# Fitting a helical minibinder to DhaM

The target is DhaM, the phosphoryl donor subunit of dihydroxyacetone kinase, from an unclassified Pseudonocardia.

Target sequence: MSTPETTPSVGIVVVSHSRALGNAAVELAREVIGDVDVPIAVAAGLDEITLGTDAAAIATAIATSDRGAGVVVLMDLGSAVLSAELALDLLEDVGADPATRGRTVLSAGPLVEGLVVAAATASTGADRHQVSADAAAALGPKRSHLGLSWEPTT

Starting minibinder, 74 residues: SERERLKGRIRRKFEKMIRHAVEQHQGFEEFVRTRGGQVPPEVLERMREFVEAEAENIGQNIEKTRRLVAANDN

Co-folded model of the target and the binder:
Amino acid sequence: MSTPETTPSVGIVVVSHSRALGNAAVELAREVIGDVDVPIAVAAGLDEITLGTDAAAIATAIATSDRGAGVVVLMDLGSAVLSAELALDLLEDVGADPATRGRTVLSAGPLVEGLVVAAATASTGADRHQVSADAAAALGPKRSHLGLSWEPTT
Amino acid sequence: SERERLKGRIRRKFEKMIRHAVEQHQGFEEFVRTRGGQVPPEVLERMREFVEAEAENIGQNIEKTRRLVAANDN
Repeated sequence: MSTPETTPSVGIVVVSHSRALGNAAVELAREVIGDVDVPIAVAAGLDEITLGTDAAAIATAIATSDRGAGVVVLMDLGSAVLSAELALDLLEDVGADPATRGRTVLSAGPLVEGLVVAAATASTGADRHQVSADAAAALGPKRSHLGLSWEPTT
Repeated sequence: SERERLKGRIRRKFEKMIRHAVEQHQGFEEFVRTRGGQVPPEVLERMREFVEAEAENIGQNIEKTRRLVAANDN
């Protein structure tokens, strides 16, 4: 191995209809993990104030966040999922490595809790499947506090 | 070809996005029918504006995607 301390981290992309929401979520995650070298990009809004998602911008964020270990994508509303799904087919057209599509994971995890956990897990050098799994499980503590932890067993 | 298969996948995603816009509008109309008399008119208008903006955003993504793909066909 060339350098143990330079193993690429899984990248994280935050997709939101609101740029303010996307930026605030990343700010919170950064307060938790500090300046650890995890790529986290925001693809949110059409501009600073106009709500929406932009599939080409999502594809670019994925391409720039993939350092070779892949990318986990977190999303707010259901139509963000549609834009992210389209973005996967645009990756090569925005200049991504051909392998990026196959190592990109769209997560159904909660946006805020999932981002914090995904960033923390990525900071340990975990692979994209573990980052995605931890993001998806991030709702668990909130559900447990509300008495909803039976959901995984039903 | 791989490029033709990609364009096929993209067209299916466009269809899914258009279907979503139709279903979202239908869901809003059902909300108005069942709950509209219980909601202030200005809130209903904002909800309608959001649904319409979502459909417009879907159209923008479709058009921008078509231009991007066409630009890279050479």

The target's site combines a hydrophobic strip (Leu82, Leu86 and Leu90), an acidic rim (Glu85, Asp89 and Asp93) and a loop running from Leu51 to Asp54. The binder's first helix lays Ile10, Phe14, Met17 and His20 along the strip, while Arg3, Arg9, Lys13 and Lys16 form salt bridges with the rim. Its second helix reaches from target His17 and Ser79, past the loop, to target Leu90 and Asp93.

All structures and binding effects described here are computed predictions, with nothing measured. Each mutant adds script-chosen substitutions to the incumbent, the best binder so far, and is compared with it. Substitutions carry forward only when a mutant becomes the incumbent.

## Around target Leu82

What does H20Y + E54D + Q60E + K64R do to the starting design?

Result: It is predicted to diminish binding sharply. Binder Tyr20 keeps the histidine's contact with target Leu82 and adds target Gly78 and Ser79. The shorter acid at binder position 54 retains its hydrogen bonds, and position 60 remains peripheral. Binder Arg64 still pairs with target Asp54 but loses the lysine's packing there and on target Ala56, one possible cost.

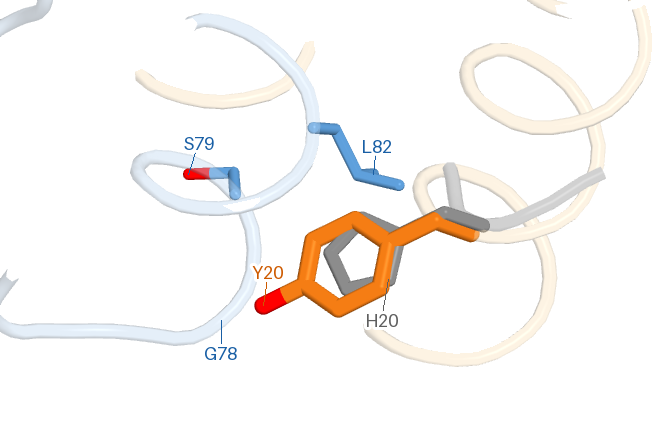
H20Y, with the old side chain in gray, the new one in orange, and target Gly78, Ser79 and Leu82 in blue. Here and below, any dashes link polar atoms that lie close in one sampled model; the text goes by what most predictions agree on, which may be fewer bonds.

How does K16I + M17I + H20T + F50W fare?

Result: The mutant is predicted to destabilize the complex greatly, and it cannot be placed reliably on the target. Binder Lys16, Met17 and His20 all touch target Leu82 in the incumbent. Their short, branched replacements may cover it poorly, and isoleucine cannot keep the salt bridge to target Glu85.

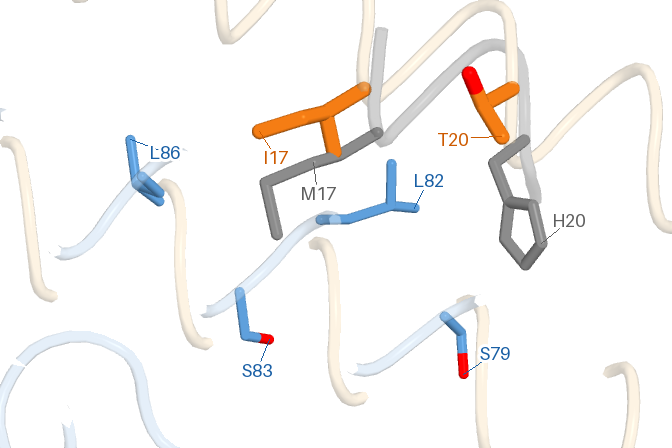
M17I and H20T beside target Ser79, Leu82, Ser83 and Leu86.

What happens with E2A + H20F + M47Q?

Result: This set is predicted to boost binding, and the mutant becomes the incumbent. Binder Phe20 rests against target Ser79 as well as Leu82, and the binder's unchanged Phe50 now meets target Leu51. A larger, nonpolar ring plausibly suits the end of the leucine strip. Binder positions 2 and 47 make no lasting target contact, though their contribution cannot be excluded.

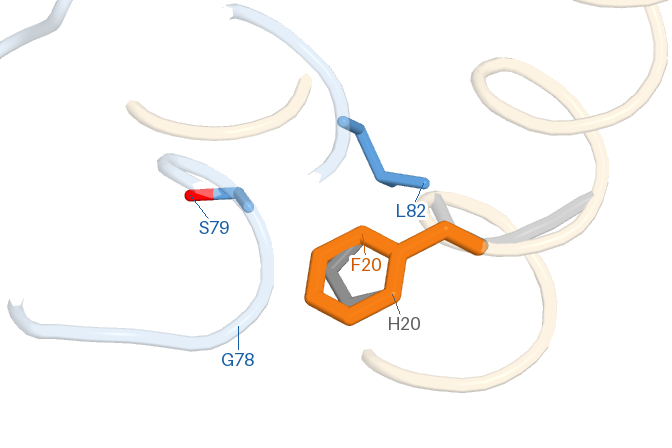
H20F beside target Gly78, Ser79 and Leu82.

## The acidic rim and target Asp54

Where does K13M + F50R + T65I + V69I lead?

Result: It is predicted to diminish binding steeply. Binder Met13 lies along the strip but gives up the lysine's salt bridge to target Asp89. Binder Arg50 loses the ring's contact with target Leu51, and binder Leu68 slips off target Leu90. The binder's Ile65 packs much as threonine does and Ile69 stays marginal, so those losses seem likelier causes.

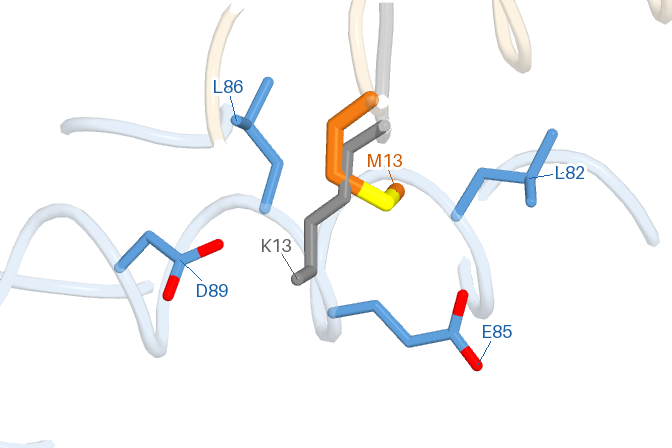
K13M with target Leu82, Glu85, Leu86 and Asp89.

What is the effect of K7D + I18P + K64Q + R66E?

Result: These substitutions are predicted to destabilize the complex severely, leaving no dependable binding geometry. Of the replaced residues, only binder Lys64 steadily touches the target, and glutamine cannot reproduce its salt bridge to target Asp54. Proline, which lacks a backbone amide hydrogen, may also disrupt the binder's first helix.

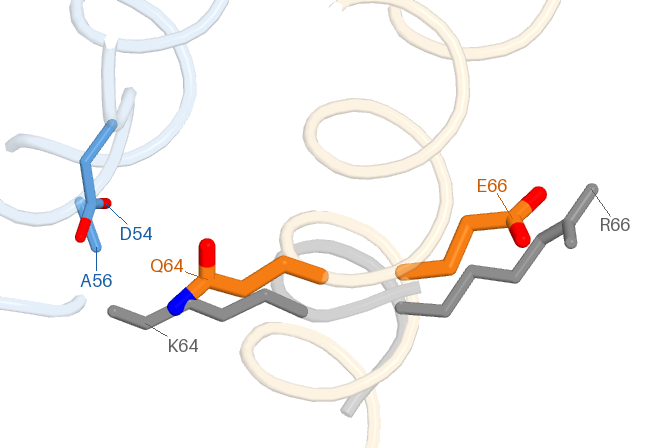
K64Q and R66E with target Asp54 and Ala56.

How does L6R + E54D + N61S + K64R compare?

Result: The combination is predicted to diminish binding greatly. Binder Arg6 gains salt bridges to target Glu92 and Asp93, but binder Arg3 loses its own. Binder Ser61 appears too short for the asparagine's hydrogen bonds to the backbone of target Thr53 and Ala55. As before, E54D preserves hydrogen bonding while K64R sheds packing.

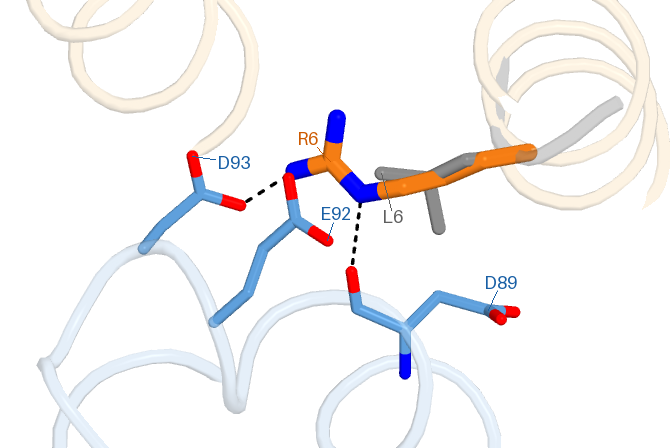
L6R near target Asp89, Glu92 and Asp93.

What comes of K13Y + E54G + N57T?

Result: It is predicted to destabilize the complex markedly, and the binder's placement becomes uncertain. In the incumbent, binder Lys13 pairs with target Asp89, binder Glu54 hydrogen bonds to target His17 and Ser79, and binder Asn57 holds the backbone of target Thr53. Replacing these together may loosen both helices, and glycine also tends to weaken a helix.

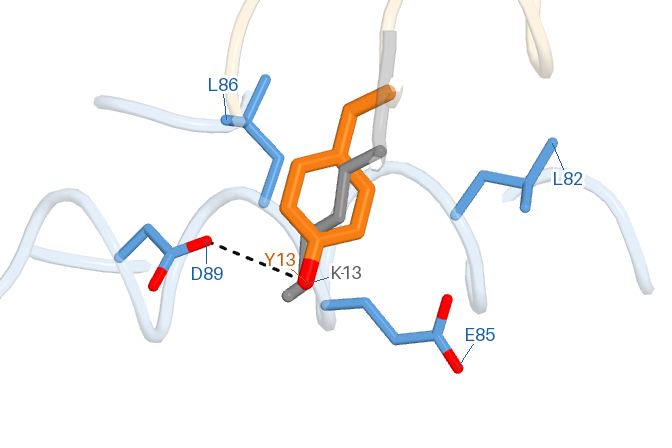
K13Y among target Leu82, Glu85, Leu86 and Asp89.

What about L6H + N61D + V69T?

Result: This mutant is predicted to diminish binding substantially. Binder Asp61 keeps the backbone bond to target Ala55, loses that to target Thr53, and brings a negative charge beside target Asp54, where repulsion is likely. Binder His6 gains a hydrogen bond to target Asp93 and binder Thr69 remains peripheral, while the binder's Ile10 and Met17 lose packing.

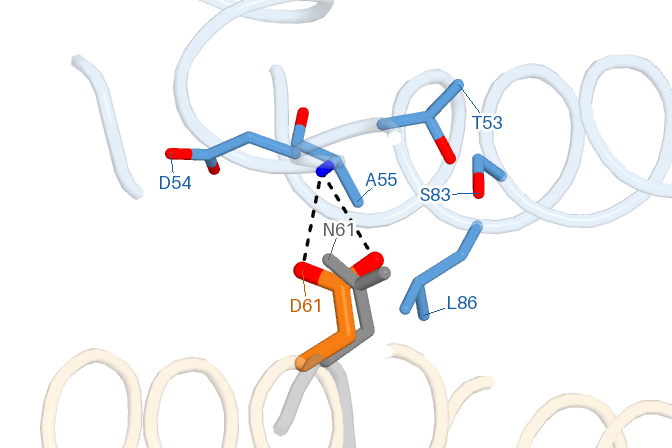
N61D with target Thr53, Asp54, Ala55, Ser83 and Leu86.

How does the interface respond to K13Y + K16L + M17I?

Result: The set is predicted to destabilize the complex severely, with no trustworthy bound arrangement to inspect. The binder's Lys13 and Lys16 normally lay their carbon chains on the target's leucines and offer charged tips to its Asp89 and Glu85. Uncharged replacements can do only the first job, which may explain the loss.

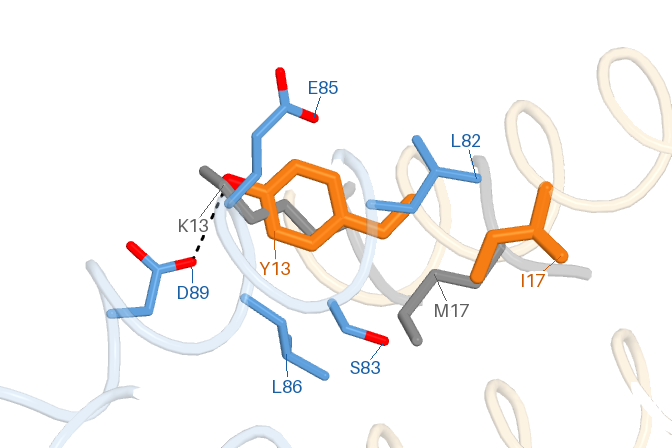
K13Y and M17I with target Leu82, Ser83, Glu85, Leu86 and Asp89.

What follows from K13Y + F20Y + K64H + N72R?

Result: Together they are predicted to diminish binding sharply. The bound position is too uncertain to assign new contacts. Plausible costs include the lysines' salt bridges to target Asp89 and Asp54, and binder Asn72's hydrogen bonds to the side chain and backbone of target Asp93.

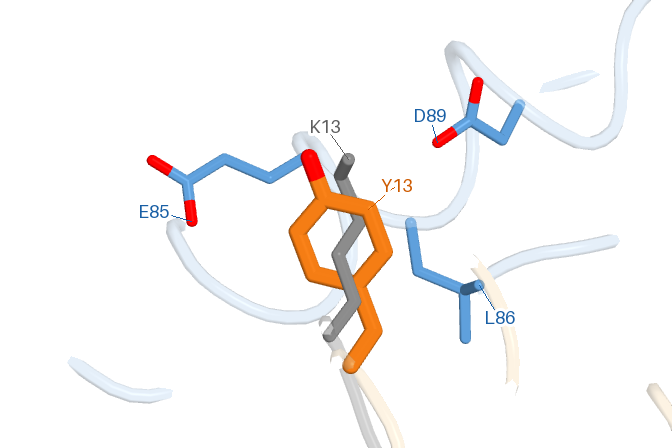
K13Y beside target Glu85, Leu86 and Asp89.

What does R9G + K13M + L68E change?

Result: It is predicted to destabilize the complex greatly. Binder positions 9 and 13 lose their salt bridges to target Asp89, and removing their positive charges from beside target Arg101 apparently does not compensate. Binder Glu68 only grazes target Leu90 and Asp93, where leucine packs, and binder Ile10 leaves target Leu86.

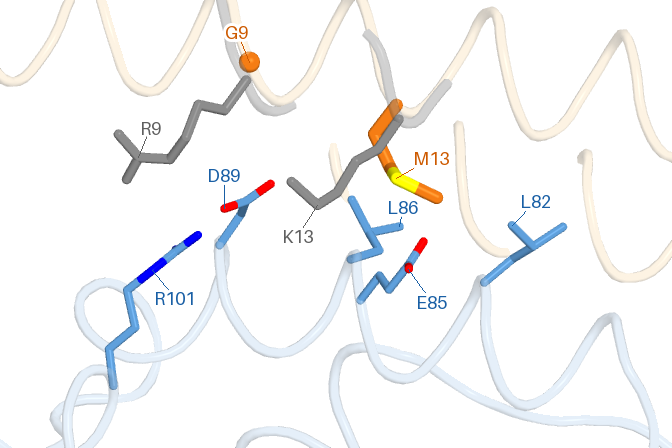
K13M and R9G with target Leu82, Glu85, Leu86, Asp89 and Arg101.

## Along the binder's second helix

How does L6T + F14L + F50S + L68Y fare?

Result: Predicted binding is essentially unchanged, so the incumbent stays. Binder Thr6 and Leu14 preserve contacts with target Asp89 and Leu86, respectively, while binder Tyr68 trades target Leu90 for Ala56 and Val94. Binder Arg3 gains a salt bridge to target Glu92. Such gains may offset lost links between binder position 50 and target Leu51, binder Glu54 and target His17, and binder Thr65 and target Leu90.

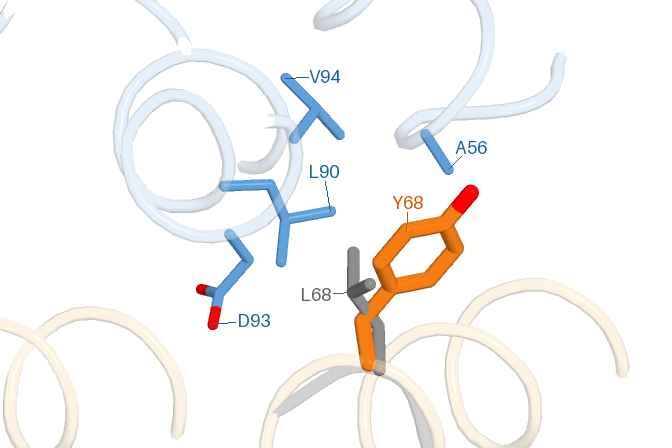
L68Y among target Ala56, Leu90, Asp93 and Val94.

What happens with R3M + N57L + N61G + L68I?

Result: The mutant is predicted to diminish binding drastically, and no reliable complex emerges. The binder's Asn57 and Asn61 normally hydrogen bond to the target backbone around Thr53, a role that neither leucine nor glycine can fill. Losing this, along with binder Arg3's salt bridge, is a plausible cause.

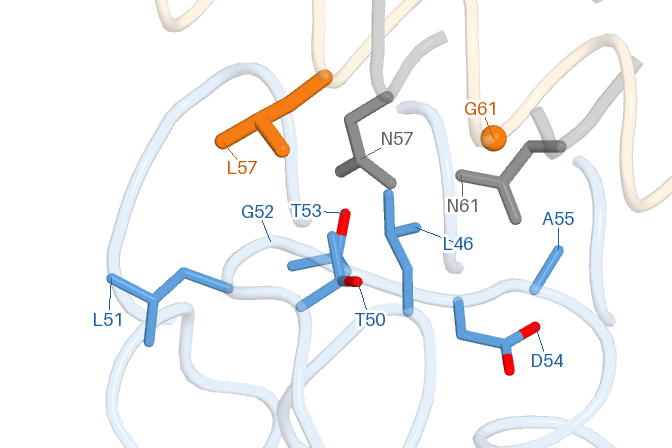
N57L and N61G beside target Leu46 and the stretch from Thr50 to Ala55.

Where does R3Y + E54M + N57L lead?

Result: It is predicted to destabilize the complex greatly, leaving the binder's position unresolved. Largely hydrophobic side chains replace the polar partners of target Asp93, His17, Ser79 and Thr53. Covering such groups without satisfying their hydrogen bonds would probably be costly.

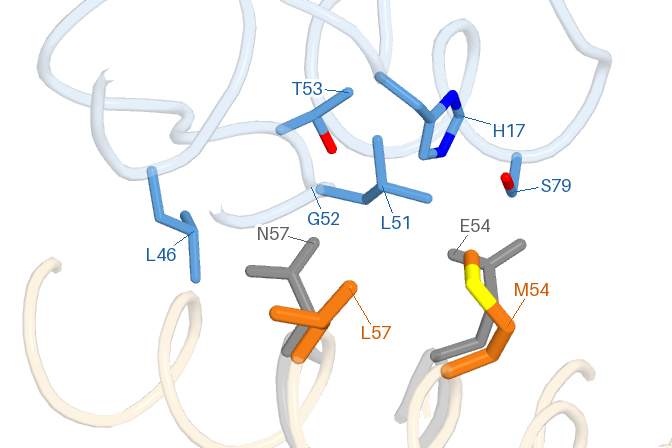
N57L and E54M near target His17, Leu46, Leu51, Gly52, Thr53 and Ser79.

## The leucine strip and its borders

What is the effect of R5A + F20Y + H25R + F28Y?

Result: These substitutions are predicted to stabilize the complex, and all pass into the new incumbent. Binder Tyr20 touches target Ser79 and Leu82 just as phenylalanine does, and the other substituted positions have no persistent target contact, so the contacts do not explain the gain. Tyr20's presence here suggests that the earlier mutants carrying it suffer from their other substitutions.

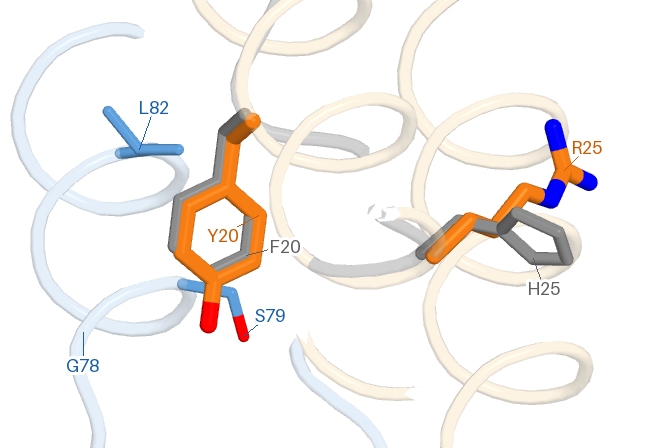
F20Y and H25R with target Gly78, Ser79 and Leu82.

How does R3H + R9Y + F50T compare?

Result: It is predicted to diminish binding steeply. The arginines' salt bridges to target Asp93 and Asp89 disappear, and binder Ile10 comes off target Leu86. Binder Phe50 only brushes the target in this incumbent, so the lost charges probably matter more than the lost ring.

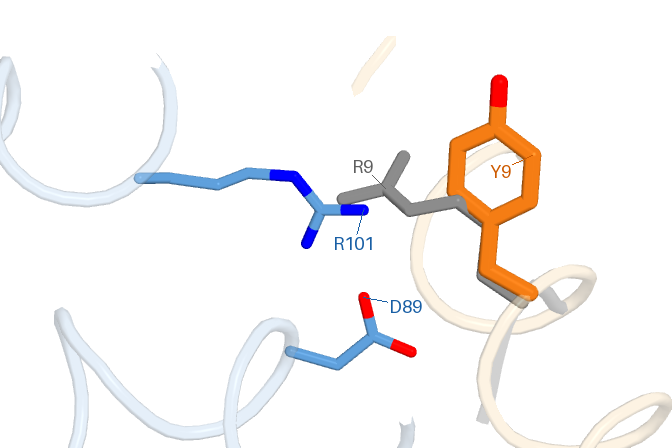
R9Y near target Asp89 and Arg101.

What comes of M17F + L68Q + N72M?

Result: The trio is predicted to destabilize the complex substantially. Binder Phe17 keeps the leucine contacts and adds target Ser83. However, binder Gln68 exchanges its packing for a hydrogen bond to target Asp93, while binder Met72 loses the asparagine's bonds there. The binder's Arg3 and Thr65 also lose contacts, suggesting that this end of the interface loosens.

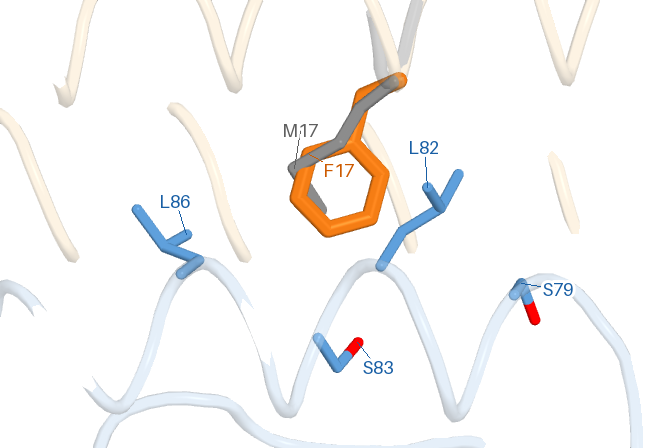
M17F beside target Ser79, Leu82, Ser83 and Leu86.

What about R3M + M17A + F50W?

Result: This combination is predicted to diminish binding greatly. Binder Trp50 settles against target His17, Leu51 and Leu77, but binder Met3 forms no salt bridge and binder Ala17 hardly reaches the strip. The binder's Ile10 and Thr65 also leave target Leu86. New packing at the edge seems unable to repay these losses.

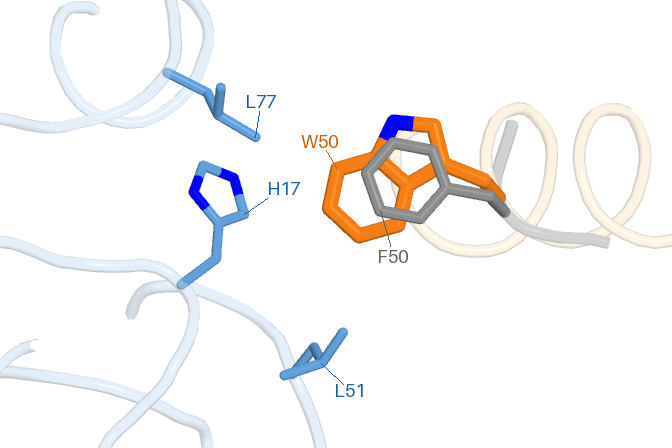
F50W with target His17, Leu51 and Leu77.

What does R3S + F14W + E54R do?

Result: It is predicted to diminish binding, though less severely than the previous mutant. Binder Arg54 turns to target Leu51 and its backbone, abandoning the glutamate's hydrogen bonds to target His17 and Ser79. Binder Trp14 still touches target Leu86, but binder Ile10 no longer does, and binder Ser3 loses the bridge to target Asp93. Any of these may contribute.

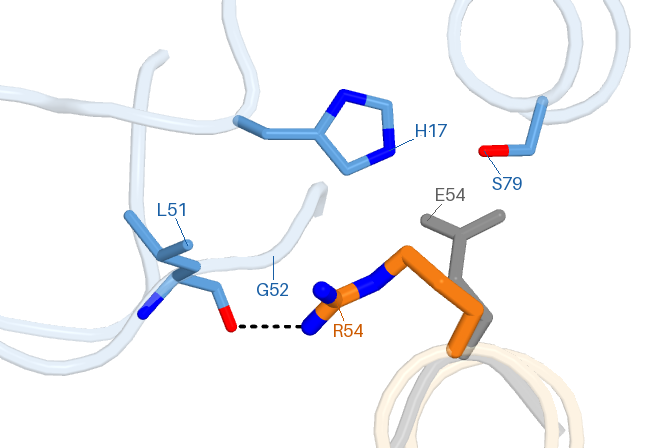
E54R near target His17, Leu51, Gly52 and Ser79.

## The whole interface

The best design carries E2A + R5A + H20Y + H25R + F28Y + M47Q, which together are predicted to boost binding greatly over the start.

Final sequence: SAREALKGRIRRKFEKMIRYAVEQRQGYEEFVRTRGGQVPPEVLERQREFVEAEAENIGQNIEKTRRLVAANDN

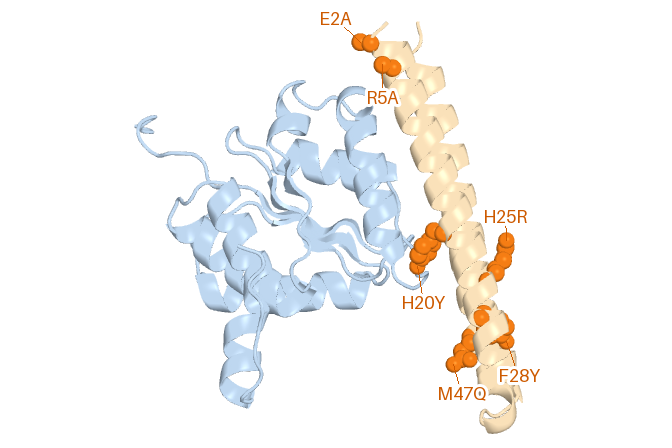
The final complex, with the target in pale blue, the binder in pale orange, and side chains that differ from the start as orange spheres.

The predictions favor a hydrophobic center with charged and polar borders, although every mutant combines substitutions, so individual preferences remain inferences. Binder Ile10, Phe14, Met17, Thr65 and Leu68 cover the target's leucine strip, with phenylalanine or tyrosine at binder position 20 against target Ser79 and Leu82. Leucine at binder position 14 and tyrosine at 68 appear tolerable.

Around that center, they favor positive side chains at binder positions 3, 9, 13, 16 and 64, facing the target's acids. They also favor binder Glu54 toward target Ser79 and His17, binder Asn57 and Asn61 along the target backbone near Thr53, and binder Asn72 against target Asp93.

The predictions argue against trading these salt bridges and hydrogen bonds for hydrophobic bulk, shrinking binder Met17, placing an acid beside target Asp54, or putting proline or glycine into the binding helices.